# Antibody variants against a clostridial GNAT family acetyltransferase

## The starting design

The starting design is an antibody Fv that sits against helices and loops of its target, a GNAT family acetyltransferase from Clostridia. All structures and outcomes here are computed, so experiments might tell a different story.

Target sequence: MLELKDFMPVNFLKKEKFTGSHNGMRFRMEKLDLDGEDGPRLGVTIWPEPYGYDATPEEEKEQQILSFDADGIAKGVDWLNEQFEGQKARWKAVSRG

Starting design: VH: QVQLQESGPGLVKPSETLSLTCTVSGFLDSLHLWHWVRQAPGKGLEWLGVIWYSGDTDYNTPFTSRLTISVDTSKNQFSLKLSSVTAADTAVYYCARNDYKNNYHWGQGTLVTVSS VL: EIVLTQSPDFQSVTPKEKVTITCRASQSVLIWLHWYQQKPDQSPKLLIKHASTLLSGIPSRFSGSGSGTDFTLTINSLEAEDAATYYCQQSFTFPYTFGQGTKLEIK

Numbering is sequential along each chain. The prefixes H: and L: mark the antibody's heavy and light chains, and target residues have no prefix.

In CDR-L1, L:Leu30 rests against Leu4, Ala70 and Ile73, L:Ile31 against Leu4 and Lys5, and L:Trp32 against Phe7, Met8 and Pro9. In CDR-L3, L:Phe92 covers Pro9, Val10, Ala70 and Ile73, and its backbone hydrogen bonds to those of Val10 and Asn11. L:Phe94 touches Asn11, and L:Tyr96 hydrogen bonds to it.

From the heavy chain, H:Trp52 lies across Asn11, Phe12 and Lys15, H:Asp56 and H:Asp58 form salt bridges with Lys15, and H:Tyr100 meets Met8. Each variant is made from, and compared with, the best design so far, called the template.

## L:I31E and L:T93L

Pairing L:I31E with L:T93L is predicted to diminish binding. L:Glu31 keeps the isoleucine's contact with Leu4 but loses Lys5, forming no salt bridge despite their opposite charges. In CDR-L3, L:Leu93 settles against Val10, which threonine only grazed, and L:Ser91 gains a backbone hydrogen bond to Asn11. A charge beside nonpolar Leu4 may outweigh these gains, although the two mutations cannot be separated here.

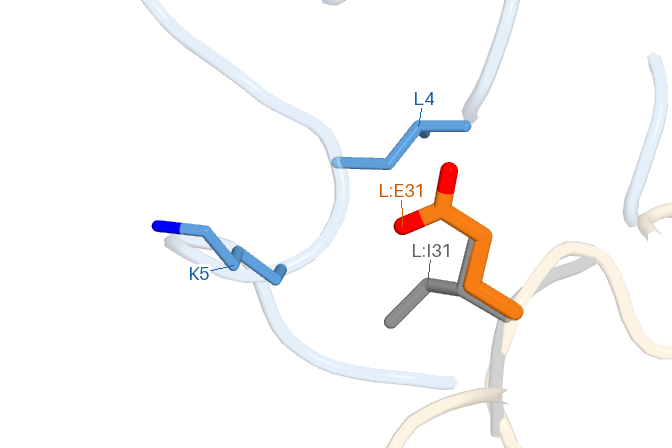
L:I31E beside target Leu4 and Lys5, with the old side chain in gray, the new one in orange and target residues in blue. Dashes in these pictures mark polar contacts in a single prediction; a bond that most other predictions lack is treated as absent in the text.

## L:W32F

The L:W32F variant underperforms severely in silico. Tryptophan spans Phe7, Met8 and Pro9 in the template, whereas the variant cannot be placed reliably on the target. Phenylalanine is also aromatic, so this loop probably calls for the particular breadth and shape of the indole ring.

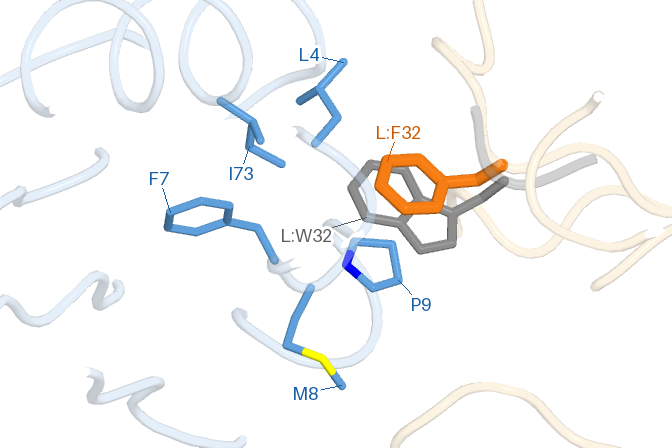
L:W32F laid onto the template's pose, with target Leu4, Phe7, Met8, Pro9 and Ile73.

## L:S91M

In CDR-L3, L:S91M is predicted to diminish binding greatly. Serine only brushes Pro9 and Asn11, yet with methionine no dependable complex emerges. A lightly contacting residue may still need to be small, perhaps because a longer one would crowd its neighbors in the loop.

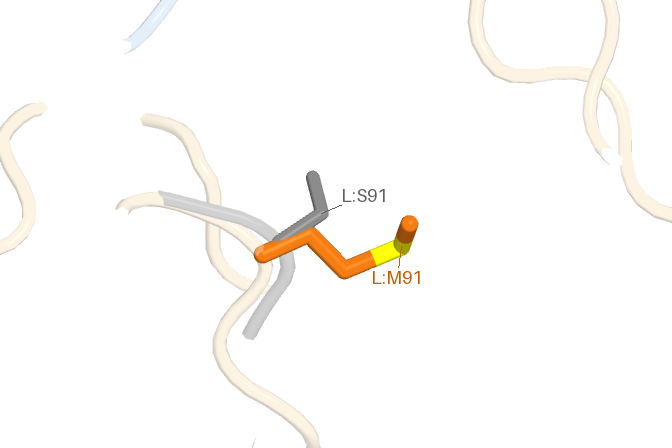
L:S91M, with no target residue near enough to draw.

## H:N102M

With H:N102M in CDR-H3, the variant far outperforms the starting design in silico and becomes the template. Neither asparagine nor methionine holds a steady contact with the target, but the surrounding interface shifts. H:Tyr100 gains Phe7, L:Trp32 trades Phe7 for Leu4, and L:His50 in CDR-L2 reaches Lys5, while H:Asp58 loses its salt bridge to Lys15. The benefit appears indirect, possibly arising from how methionine positions the antibody's own loops.

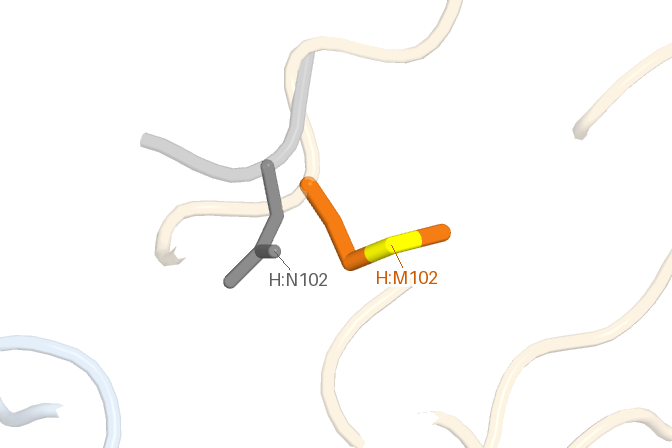
H:N102M, with no target residue within drawing distance.

## L:L30Y

The mutation L:L30Y is predicted to diminish binding sharply. Leucine fits among Leu4, Ala70 and Ile73, whereas tyrosine meets only Ala70 and Asp71. L:Trp32 also loses Met8, and L:Phe92 loses Pro9 and its backbone hydrogen bond to Val10. The long, flat ring seems to fit this hydrophobic patch poorly and to unsettle its neighbors.

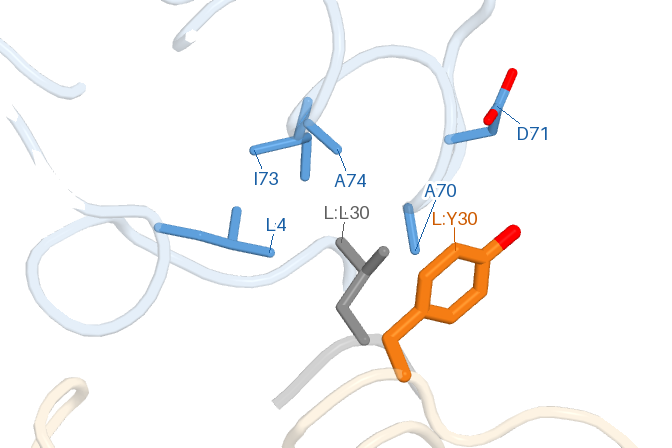
L:L30Y with target Leu4, Ala70, Asp71, Ile73 and Ala74.

## H:W52E

In CDR-H2, H:W52E leaves predicted binding about the same, and the template keeps tryptophan. Glutamate gives up Asn11 and Phe12 but stays against Lys15 and forms a salt bridge with it, although the like charge of Glu16 is close. Elsewhere, H:Leu33 loses Phe12, H:Tyr100 exchanges Phe7 and Phe18 for Pro9, and L:Trp32 regains Phe7. The new charge pair plausibly offsets the lost packing.

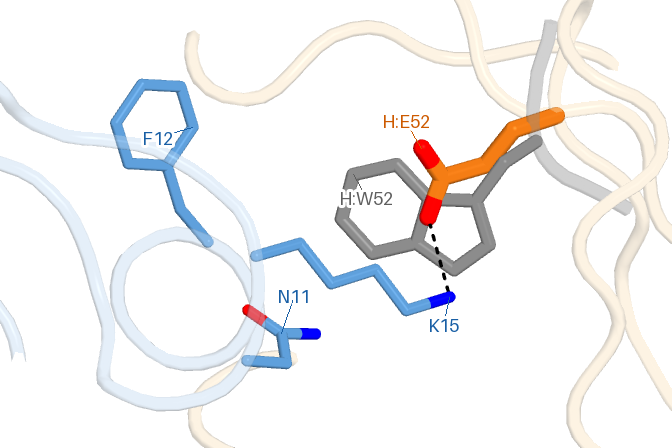
H:W52E with target Asn11, Phe12 and Lys15.

## L:S28W and L:W32I

A variant carrying both L:S28W and L:W32I underperforms by a wide margin in silico. In the template, L:Ser28 skims Ala70 and L:Trp32 covers Leu4, Met8 and Pro9. The variant's placement is too uncertain to assign contacts. Given the result for L:W32F, removing that tryptophan is a likely cause, but added bulk at L:28 could contribute.

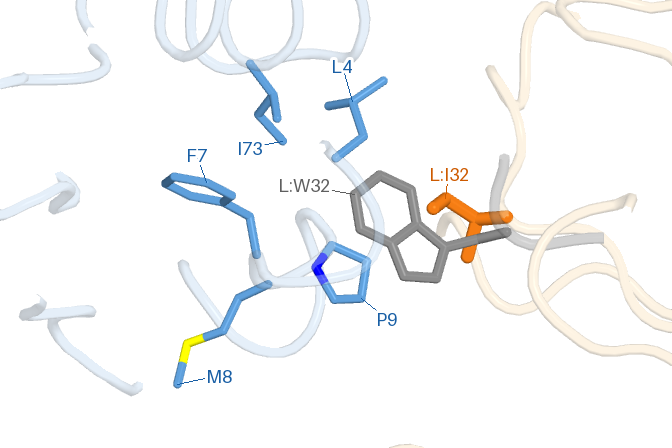
L:W32I laid onto the template's pose, with target Leu4, Phe7, Met8, Pro9 and Ile73.

## H:W34L and H:N103D

Together, H:W34L in CDR-H1 and H:N103D in CDR-H3 are predicted to boost binding, and both join H:N102M in the template. One reduces a hydrophobic side chain and the other adds a negative charge, but neither position steadily touches the target before or after. The contacts do not explain the gain, and neither mutation can be credited alone.

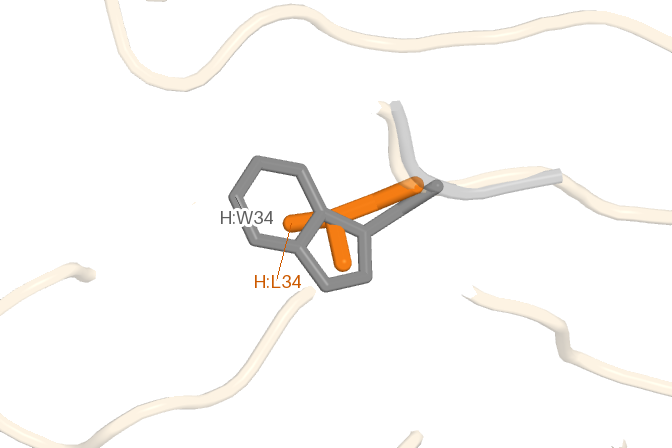
H:W34L, with no target residue close enough to appear.

## H:D99F and L:S28I

Combining H:D99F with L:S28I is predicted to diminish binding substantially. L:Ile28 sits more firmly against Ala70 than serine does, but H:Phe99 in CDR-H3 loses the aspartate's faint contact with Phe12. H:Leu31 also parts from Glu16, H:Leu33 from Phe12, and H:Trp52 from Asn11. These heavy-chain losses suggest that H:D99F disturbs nearby loops, though the pair does not isolate it.

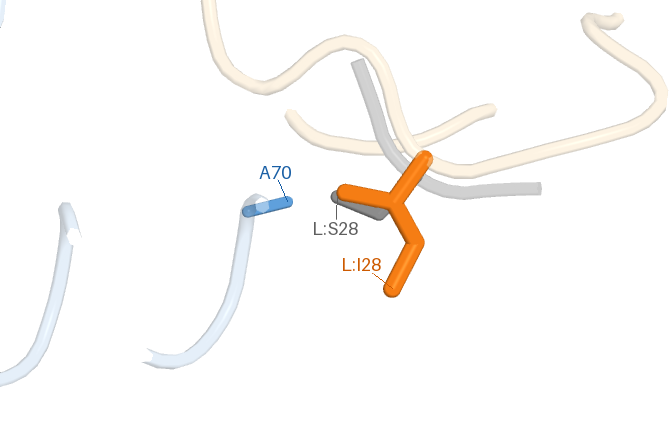
L:S28I with target Ala70.

## H:L31K and L:W32G

With H:L31K and L:W32G, the antibody greatly underperforms in silico. The template sets H:Leu31 of CDR-H1 against Glu16 and L:Trp32 against Leu4, Met8 and Pro9, but the variant finds no convincing orientation. Lysine could in principle pair with Glu16. Any such benefit is probably overwhelmed when glycine removes the entire tryptophan side chain.

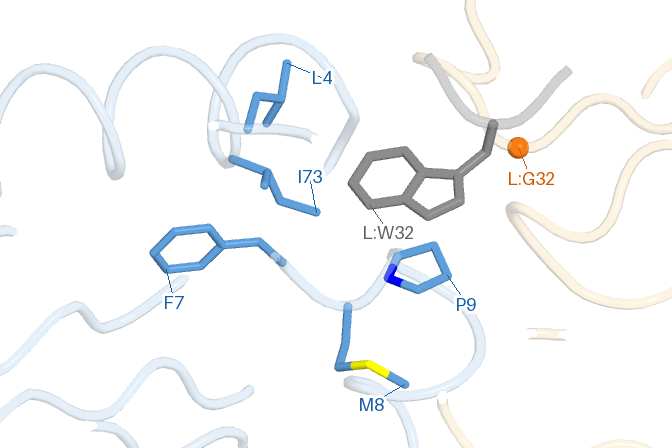
L:W32G with target Leu4, Phe7, Met8, Pro9 and Ile73.

## H:W52F

The aromatic swap H:W52F is predicted to diminish binding. Phenylalanine retains Lys15 but loses Asn11 and Phe12, while H:Asp56 adds some packing against Lys15. Glutamate gives up the same contacts at little net cost in the earlier template, but it supplies a salt bridge. The position thus seems to accept either broad coverage or a complementary charge, and phenylalanine offers neither.

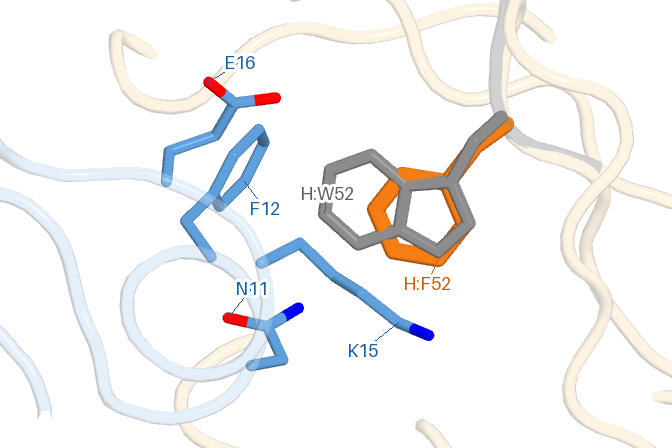
H:W52F with target Asn11, Phe12, Lys15 and Glu16.

## L:S91I and L:Y96F

The CDR-L3 pair L:S91I and L:Y96F underperforms heavily in silico, and no reliable bound structure results. Isoleucine adds branched bulk where serine lightly meets Pro9 and Asn11, while phenylalanine lacks the hydroxyl that lets tyrosine hydrogen bond to Asn11. Either could be responsible, and crowding at L:91 would agree with the result for L:S91M.

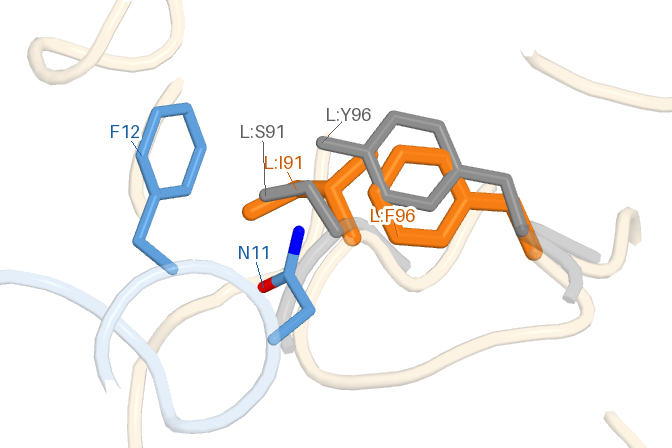
L:Y96F and L:S91I with target Asn11 and Phe12.

## H:D56V and L:T93Q

Introducing H:D56V and L:T93Q makes little difference in silico, so neither is carried forward. H:Val56 replaces the salt bridge to Lys15 with a glancing contact, and H:Trp52 loses Asn11. Like threonine, L:Gln93 grazes Val10 and Asn11, but it misses Lys14. The H:Asp56 salt bridge may be dispensable, unless the glutamine masks its loss.

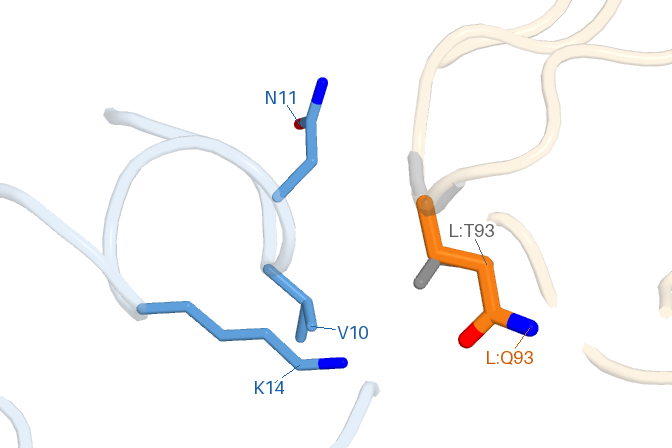
L:T93Q with target Val10, Asn11 and Lys14.

## L:L30Q

The L:L30Q mutation is predicted to diminish binding steeply. Glutamine touches Ala70 and hydrogen bonds to its backbone, but abandons Leu4 and Ile73. As with tyrosine, L:Trp32 loses Met8, and L:Phe92 loses Pro9 and the backbone bond to Val10. The repeated pattern suggests that leucine's nonpolar fit holds this region in register, a role that a new hydrogen bond does not fill.

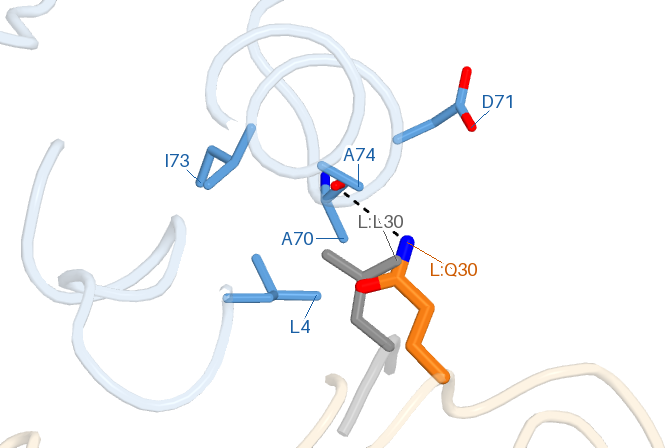
L:L30Q with target Leu4, Ala70, Asp71, Ile73 and Ala74.

## L:W32Y

In silico, L:W32Y drastically underperforms the template. Tyrosine stays on Pro9 and hydrogen bonds to the backbones of Leu4 and Phe7, but loses tryptophan's packing against Leu4 and Met8. Interface hydrogen bonds often merely replace bonds to water, so they may repay little of the lost nonpolar surface.

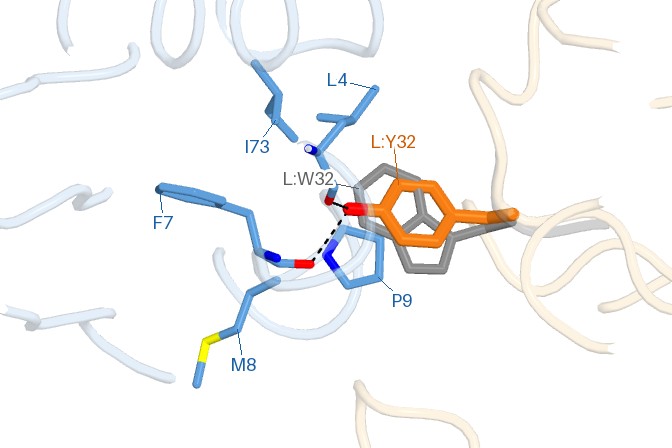
L:W32Y with target Leu4, Phe7, Met8, Pro9 and Ile73.

## L:T93D

On its own, L:T93D is predicted to boost binding, and it enters the template. Where threonine only skims Val10, Asn11 and Lys14, aspartate rests against Val10 and forms a salt bridge with Lys14. L:Leu30 also gains Ala74. Charge pairing is the likely advantage, since neither leucine nor glutamine can supply it, although those two appear only alongside other mutations.

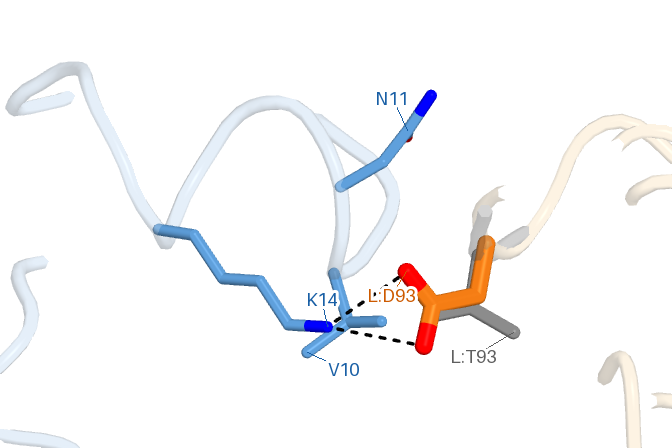
L:T93D with target Val10, Asn11 and Lys14.

## L:I31F

The variant with L:I31F underperforms in silico and is set aside. Phenylalanine meets Leu4 and Lys5 just as isoleucine does, but L:Leu30 loses Ala74, L:Trp32 loses Leu4, and L:His50 loses Lys5. The larger ring may keep its own contacts by holding its neighbors away from the target.

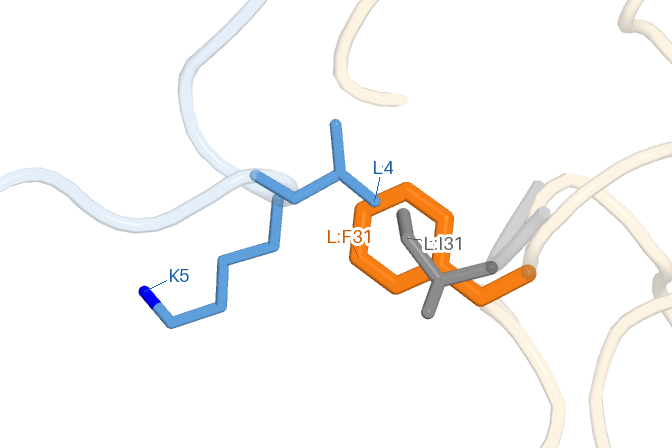
L:I31F with target Leu4 and Lys5.

## The resulting design

The best design carries H:W34L, H:N102M, H:N103D and L:T93D. It far outperforms the starting design in silico, and its interface is predicted with confidence.

Final design: VH: QVQLQESGPGLVKPSETLSLTCTVSGFLDSLHLLHWVRQAPGKGLEWLGVIWYSGDTDYNTPFTSRLTISVDTSKNQFSLKLSSVTAADTAVYYCARNDYKMDYHWGQGTLVTVSS VL: EIVLTQSPDFQSVTPKEKVTITCRASQSVLIWLHWYQQKPDQSPKLLIKHASTLLSGIPSRFSGSGSGTDFTLTINSLEAEDAATYYCQQSFDFPYTFGQGTKLEIK

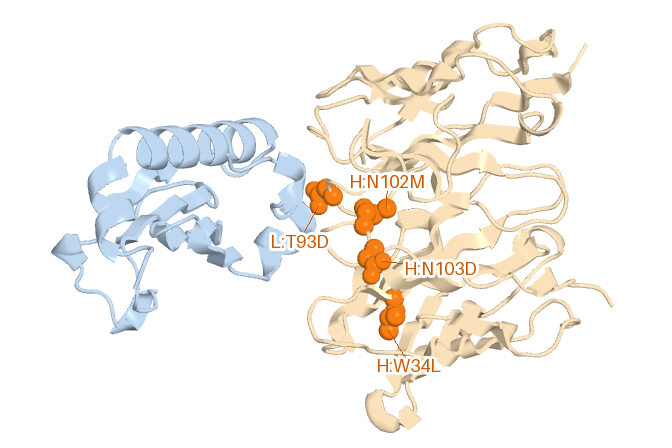
The whole final complex, with the target in pale blue, the antibody in pale orange and side chains that differ from the start as orange spheres.

## What the target wants from a binder

The predictions favor a closely fitted hydrophobic center on the light chain. Leucine at L:30 suits the patch of Leu4, Ala70, Ile73 and Ala74, isoleucine at L:31 suits Leu4 and Lys5, and tryptophan at L:32 spans Leu4, Met8 and Pro9. The best design also keeps a small serine at L:91, the packing and backbone bonds of L:Phe92, and the contacts of L:Phe94 and L:Tyr96 with Asn11. H:Tyr100 covers Phe7, Met8, Phe12 and Phe18, although no variant tests these last four aromatic residues individually.

Around this center, the predictions favor aspartate at L:93 opposite Lys14, and either tryptophan or glutamate at H:52 beside Lys15. Away from direct contact, they favor methionine at H:102 and the combination of H:Leu34 with H:Asp103.

They disfavor shrinking L:Trp32, enlarging L:Ser91, placing aromatic or polar residues at L:30, and using phenylalanine at L:31 or H:52. In these models, a polar contact helps most when it is added at the edge of the interface and leaves the hydrophobic center intact.